Interviewer: A tyrosine near the end of a helix in bacterial integration host factor subunit beta sits against two side chains of our nanobody. That subunit is the target, with this sequence: MNKKDLIQAVASHTEYPKKDIEGIVNGVFNEITNALYYGEEVNISSFGKFIVKTRTTRKVRNPQTGEIMDIPAANVPVFRPAQKLKSAVL

The nanobody binder, numbered sequentially along its chain, starts as: QVQLVESGGGLVRTGGSLRLSCAASGSSFHLLNVKWYRQAPGLQREWIATIYALDYTQYASSVEGRFTGSRENEETVYLYLNNLEPEDTAVYYCEVPGYRTRPSYWGQGTQVTVSS

This is the structural model for those sequences.
């Protein structure tokens, strides 16, 4: 199921035009992206939480050469499912 | 401070096409959501399109079907203006909307002139 299929499935439960549902669904994902970009979390009760983890710069040794290398800092988006969502798929 | 720069405006004949671009001046900057506006002489600024980060673009009804937004990368966004008419004559602006305490960033505008 891709985003197009998801929009169609949501639209099938309402009398609203599919075009309006498309705008709303895209808006939800864009607002989540926007919040995460600015370092905020998005918590959806009973579904889960969208967060950003920050990994710091680290030094590691290359196991092939023995050379010390830097692993650069990075931001990583993460989803943490709520317990109710975990239970729903058991 | 980040300054947005619109480019690609010019003089074209009715039915012509232009490609506008929006980019940050002098520094790397993520253009997450980009809004396009235009202002004709003596009129209020009109919203015409929003290019979202996740491959979705909304258009005002006045330009839908003729204008197309696209994203080259996180630093450059385009607005393709097709089938231009004299009524499309305006200064075109891009905005990166503010978020919470962060300000909006605006460009200085690029002139589009459509002759008959």
């Amino acid at each position: 199921m891709n985003k197009k299929d998801l929009i169609q499935a949501v639209a099938s439960h309402t009398e609203y035009p599919k075009k309006d549902i498309e705008g709303i669904v895209n808006g939800v994902f864009n607002e989540i992206t926007n919040a995460l970009y600015y370092g905020e979390e998005v918590n959806i009760s009973s579904f889960g939480k969208f967060i950003v983890k920050t990994r710091t710069t680290r030094k590691v040794r290359n196991p092939q050469t023995g050379e010390i290398m830097d692993i650069p800092a990075a931001n990583v988006p993460v989803f943490r499912p709520a317990q109710k969502l975990k239970s729903a798929v058991l | 401070q980040v300054q947005l720069v619109e480019s690609g405006g010019g003089l074209v004949r009715t039915g012509g096409s232009l490609r506008l671009s929006c980019a940050a001046s002098g520094s790397s900057f993520h253009l997450l959501n980009v809004k396009w506006y235009r202002q004709a002489p003596g009129l209020q600024r009109e919203w015409i399109a929003t290019i979202y980060a996740l491959d979705y673009t909304q258009y005002a009804s006045s330009v839908e079907g003729r204008f197309t937004g696209s994203r080259e990368n996180e630093e450059t966004v385009y607005l393709y203006l097709n089938n231009l008419e004299p009524e499309d004559t305006a200064v075109y602006y891009c905005e990166v909307p503010g978020y919470r305490t962060r300000p909006s960033y605006w460009g200085q505008g690029t002139q589009v002139t459509v002759s008959s």

How do they meet?

Designer: That tyrosine is the target's Y38. The binder's CDR3 covers it and reaches E40, CDR1 rests on the target's Y37, and CDR2 lies along the helix from E22 to N30. Framework E64 pairs with the target's K19. All structures and binding effects here are computed, and none has been tested experimentally.

Interviewer: The first mutant is H30D/R100H. The binder's H30 rests on the target's Y37, and R100 forms a salt bridge with E40. What happens?

Designer: The pair is predicted to be deleterious, so the starting design stays. No reliable binding pose emerges. Histidine, mostly uncharged, may be a poor partner for E40, and aspartate may suit the aromatic Y37 badly, but the effects can't be separated.

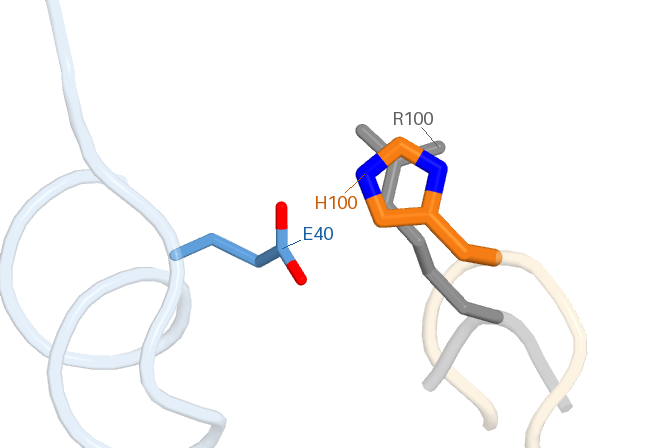
R100H is shown near E40, with the old side chain gray, the new one orange and target residues blue. Each close-up shows one of several predicted models, with close polar atoms joined by dashes; the text counts only contacts that most of the models share.

Interviewer: What about H30T/Y99W? Besides H30's contact with Y37, this involves CDR3's Y99, which lies against the target's N34, A35, Y38 and E40 and hydrogen-bonds to E40.

Designer: It is expected to help greatly, and becomes the best design so far. T30 keeps the Y37 contact, while W99 covers the same patch and hydrogen-bonds to the target's E31 instead. The binder's N33 gains hydrogen bonds to the target's N30 and N34, and L32 reaches Y38, though L54 and R100 lose some contacts. The loops may be settling better along the helix, but neither edit can take sole credit.

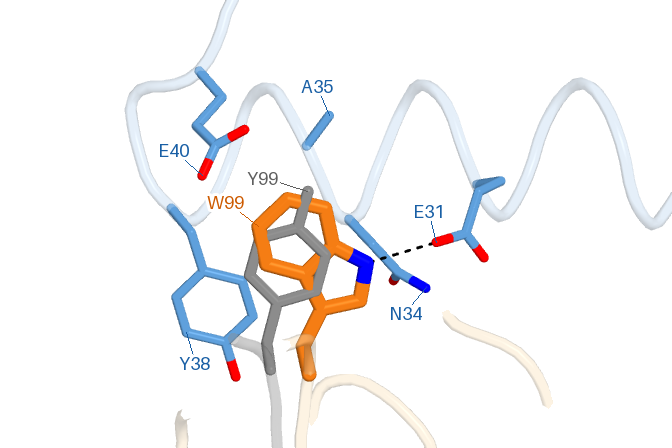
Y99W is shown with the target's E31, N34, A35, Y38 and E40.

Interviewer: On that background, Y56L/W99M replaces CDR2's Y56, which touches the target's E22 and N26, and the tryptophan just introduced.

Designer: That is predicted to be strongly deleterious, and both rings stay. The mutant has no dependable pose. Leucine and methionine are hydrophobic but lack flat faces and hydrogen-bond donors, which may matter on this polar helix.

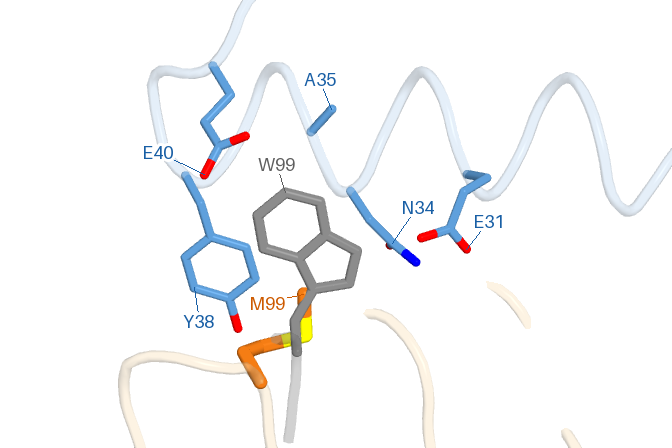
W99M, laid onto the earlier design's pose, is shown with the target's E31, N34, A35, Y38 and E40.

Interviewer: And N33F? The binder's N33, in CDR1, hydrogen-bonds to the target's N30 and N34.

Designer: Predicted binding suffers badly, so the edit is dropped. The complex can't be modeled with confidence. Phenylalanine cannot make those hydrogen bonds, and its bulk probably crowds the two asparagines.

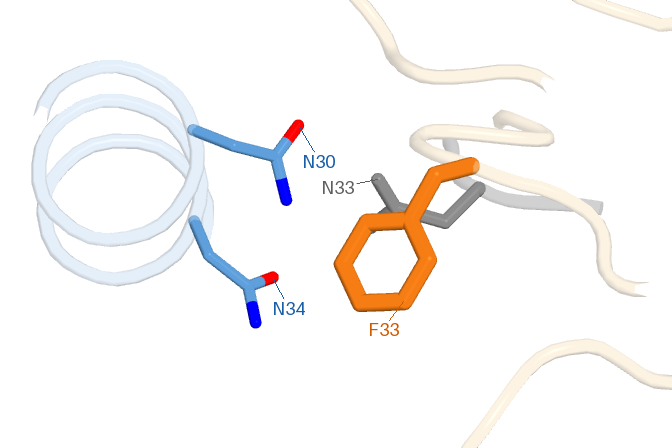
N33F is shown with the target's N30 and N34.

Interviewer: T30V changes the binder threonine that rests on the target's Y37. How does it fare?

Designer: It is predicted to be neutral, and T30 stays. Valine makes the same contact. The two have nearly the same branched shape, so the hydroxyl seems dispensable.

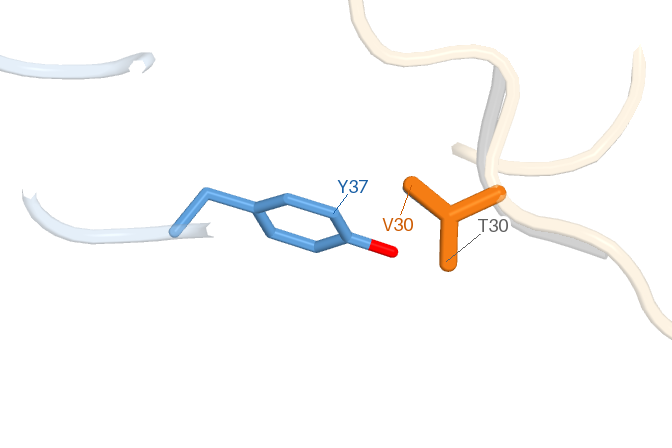
T30V is shown beside the target's Y37.

Interviewer: Next is W99H, at the ring that spans the target's N34, A35, Y38 and E40 and bonds to E31.

Designer: This is expected to hurt severely, so tryptophan remains. No convincing pose is found. Histidine can donate a hydrogen bond, but its small, polar ring probably covers too little of the patch.

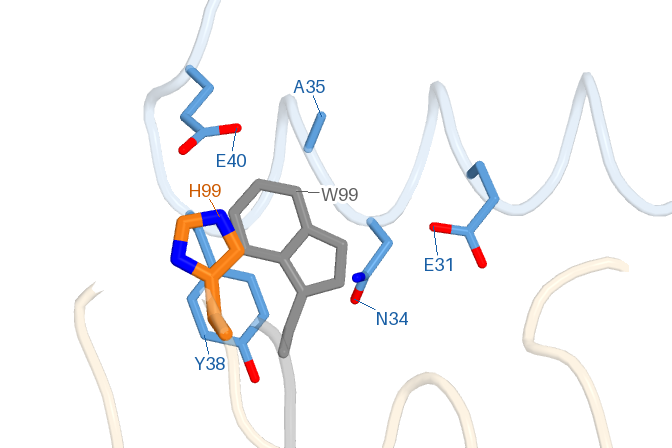
W99H is shown with the target's E31, N34, A35, Y38 and E40.

Interviewer: T30S/L32H alters CDR1 twice. The binder's T30 touches the target's Y37, and L32 nestles against N34, Y37 and Y38.

Designer: Together they are predicted to be highly deleterious, and neither is kept. The binder's placement becomes uncertain. Both edits reduce the nonpolar character facing the tyrosines, a plausible cause, though I can't apportion the loss.

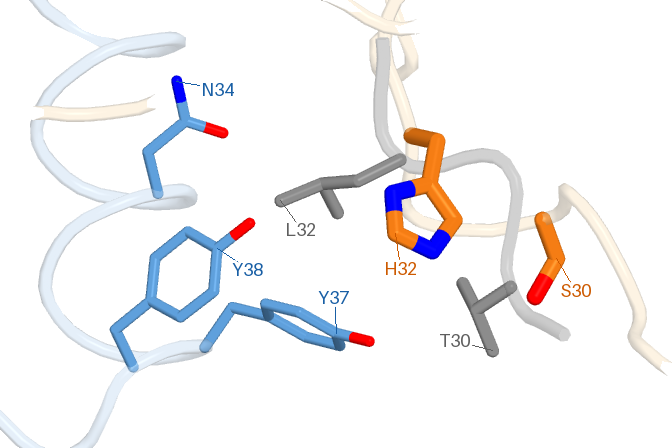
L32H and T30S are shown with the target's N34, Y37 and Y38.

Interviewer: What of N33D/Y52N? The binder's N33 bonds to the target's N30 and N34, and CDR2's Y52 leans on that same N30.

Designer: The expected effect is neutral, leaving the best design so far unchanged. D33 keeps both hydrogen bonds and N52 still touches N30. Elsewhere, L54 regains the target's F29 and L32 loses Y38. Aspartate closely matches asparagine in shape and can accept hydrogen bonds from amides, which may explain the tolerance.

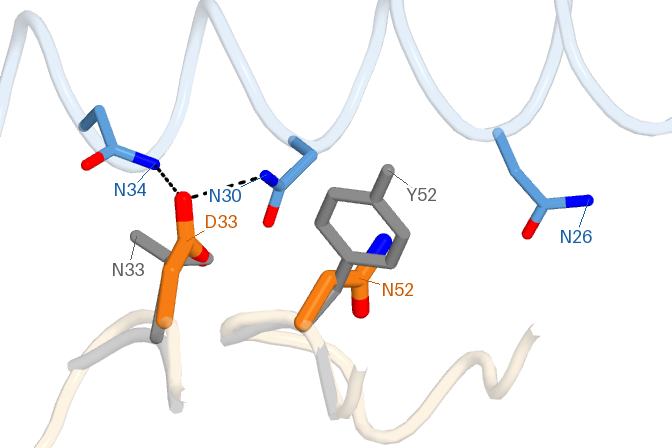
N33D and Y52N are shown with the target's N26, N30 and N34.

Interviewer: Y52W/A53S involves that tyrosine again, plus the binder's A53, whose backbone hydrogen-bonds to the target's N30.

Designer: The combination is expected to hurt and isn't carried forward. W52 still contacts N30, and S53 keeps the backbone bond while adding another hydrogen bond to it. Again L54 gains F29 and L32 loses Y38. These contacts don't explain the decline, but they show that an extra hydrogen bond need not improve a design.

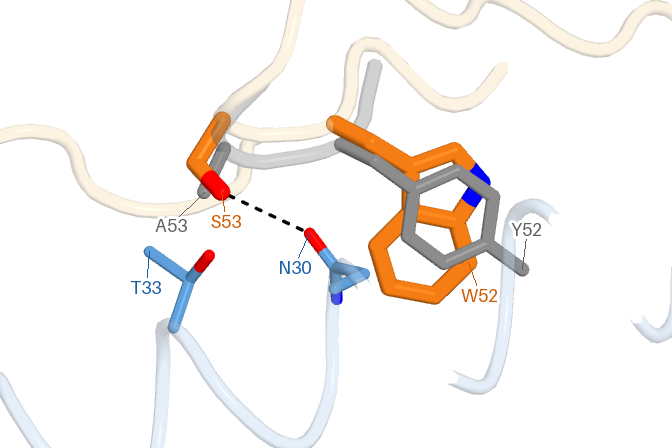
A53S and Y52W are shown with the target's N30 and T33.

Interviewer: And Y52E alone, replacing the ring against the target's N30 with an acid?

Designer: That edit is predicted to be beneficial, and joins H30T/Y99W in the best design so far. E52 still lies against N30, while L32 loses Y38. No new bond accounts for the gain. Perhaps a slimmer, polar side chain suits this asparagine-rich surface better.

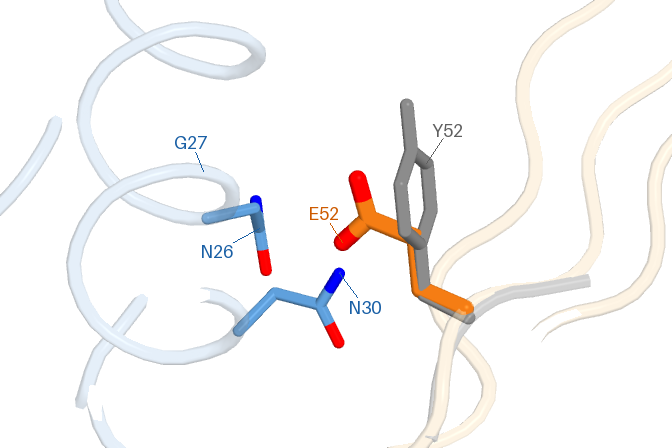
Y52E is shown with the target's N26, G27 and N30.

Interviewer: N33S returns to the binder asparagine that bonds to the target's N30 and N34.

Designer: Serine is expected to hurt, so N33 stays. S33 only grazes those residues, and the E64 salt bridge to the target's K19 also disappears. Serine is polar but probably too short to bridge the pair as asparagine and aspartate do.

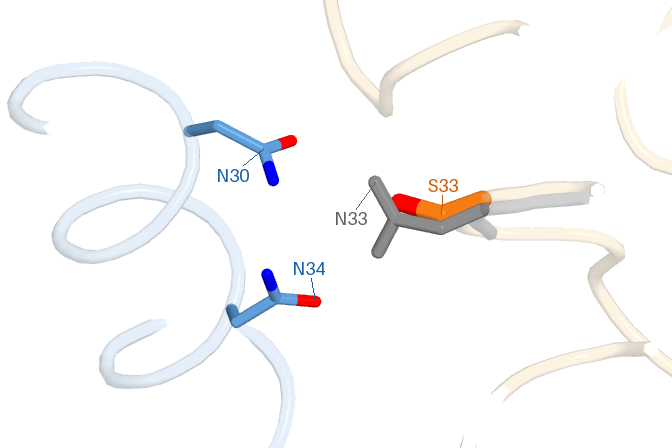
N33S is shown with the target's N30 and N34.

Interviewer: How about L32D? The binder's leucine now contacts the target's N34 and Y37.

Designer: The prediction is strongly deleterious, and leucine is retained. There is no trustworthy pose. Aspartate would give up nonpolar contact with Y37 and likely pay to shed water from its charge.

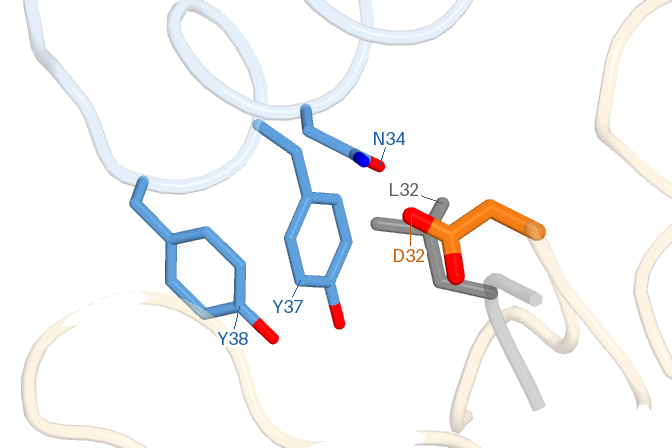
L32D is shown with the target's N34, Y37 and Y38.

Interviewer: R102Q changes the CDR3 arginine lying against the target's Y38.

Designer: It is predicted to make no real difference, so R102 stays. Glutamine touches Y38 too, suggesting that this contact doesn't need a positive charge.

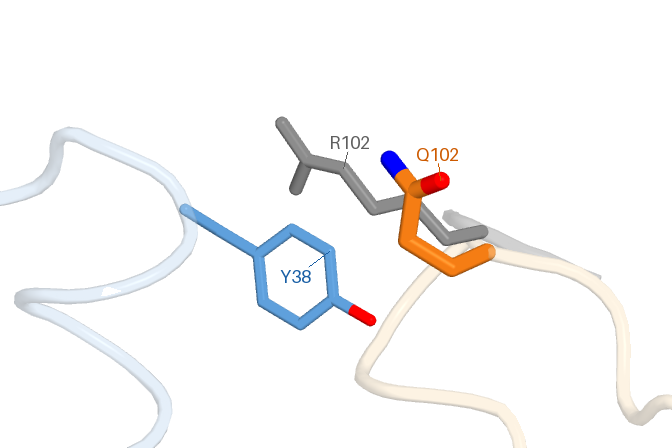
R102Q is shown beside the target's Y38.

Interviewer: Then L32F/R102Y, where the binder's leucine meets the target's N34 and Y37, and the arginine meets Y38?

Designer: A large deleterious effect is predicted, and both edits are discarded. Y102 keeps the Y38 contact, F32 adds the target's T33, and L54 reaches F29. But the binder's T30 leaves Y37, N33 loses its bond to N34, and A53 loses its backbone bond to the target's N30. The larger ring at 32 may pry its neighbors away, although Y102 could contribute.

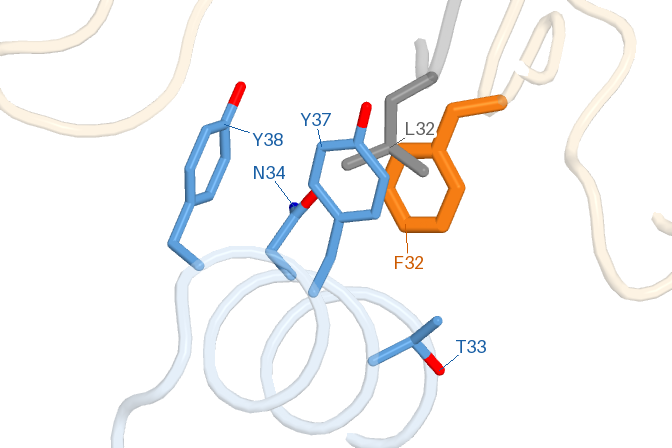
L32F is shown with the target's T33, N34, Y37 and Y38.

Interviewer: W99Y restores the original residue, in place of the tryptophan that bonds to the target's E31 and covers N34, A35, Y38 and E40.

Designer: The reversal is predicted to be neutral, and W99 remains. Tyrosine covers the same patch and bonds to E40 instead, while R100 regains its packing against E40. Either large ring appears to serve. That hints that H30T mattered in the earlier gain, though Y52E has since changed the background.

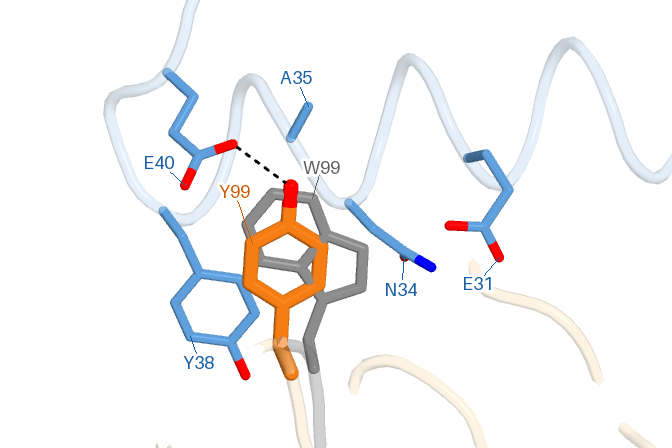
W99Y is shown with the target's E31, N34, A35, Y38 and E40.

Interviewer: And Y56R? The binder's tyrosine currently lies over the target's E22, G23 and N26.

Designer: It is expected to hurt a great deal, so Y56 stays. Of those three, arginine touches only N26, forming no salt bridge with E22. L54 gains F29, but E64 loses K19. A flat ring probably fits the space over the glycine better than a flexible chain.

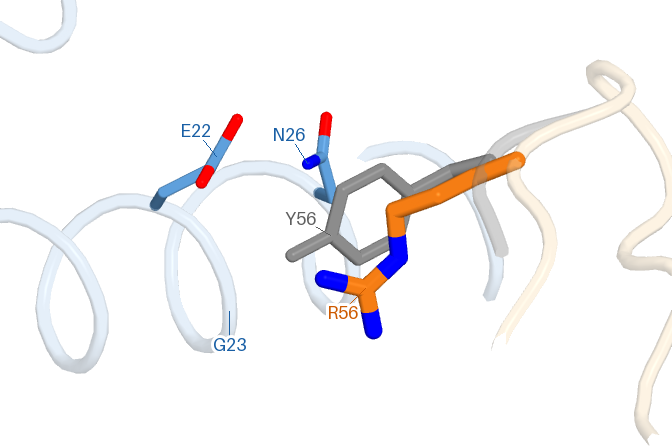
Y56R is shown with the target's E22, G23 and N26.

Interviewer: Which design is best overall?

Designer: The one carrying H30T/Y52E/Y99W, predicted to bind far better than the start, with moderate confidence in its modeled interface. Its sequence is: QVQLVESGGGLVRTGGSLRLSCAASGSSFTLLNVKWYRQAPGLQREWIATIEALDYTQYASSVEGRFTGSRENEETVYLYLNNLEPEDTAVYYCEVPGWRTRPSYWGQGTQVTVSS

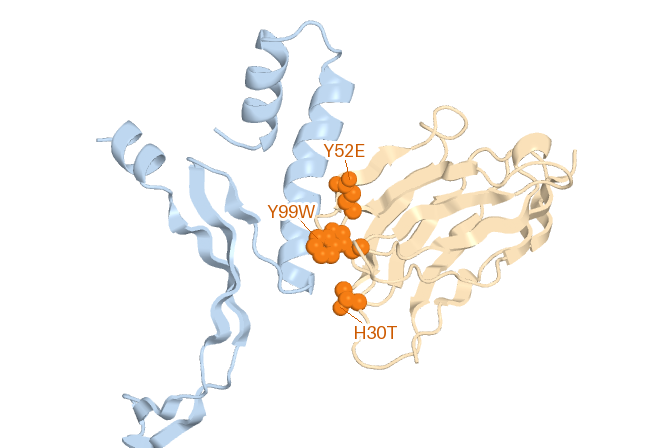
The final complex has the target in pale blue, the binder in pale orange and side chains that differ from the start as orange spheres.

Interviewer: So what does this target want from a binder?

Designer: The predictions favor tryptophan or tyrosine at binder position 99, over the target's N34, A35, Y38 and E40, and tyrosine at 56, over E22, G23 and N26. Against the target's Y37, they favor threonine or valine at 30 and leucine at 32. Position 33 needs asparagine, or possibly aspartate, to bridge the target's N30 and N34, with glutamate at 52 and the backbone of A53 also meeting that N30. The salt bridges from the binder's R100 to E40 and E64 to K19 persist, though neither is probed alone, and 102 accepts arginine or glutamine.

The predictions argue against histidine at 99, arginine at 56, a bulky or too-short residue at 33, and an acid at 32. Rings at 32 also look risky, although they appear only alongside other edits.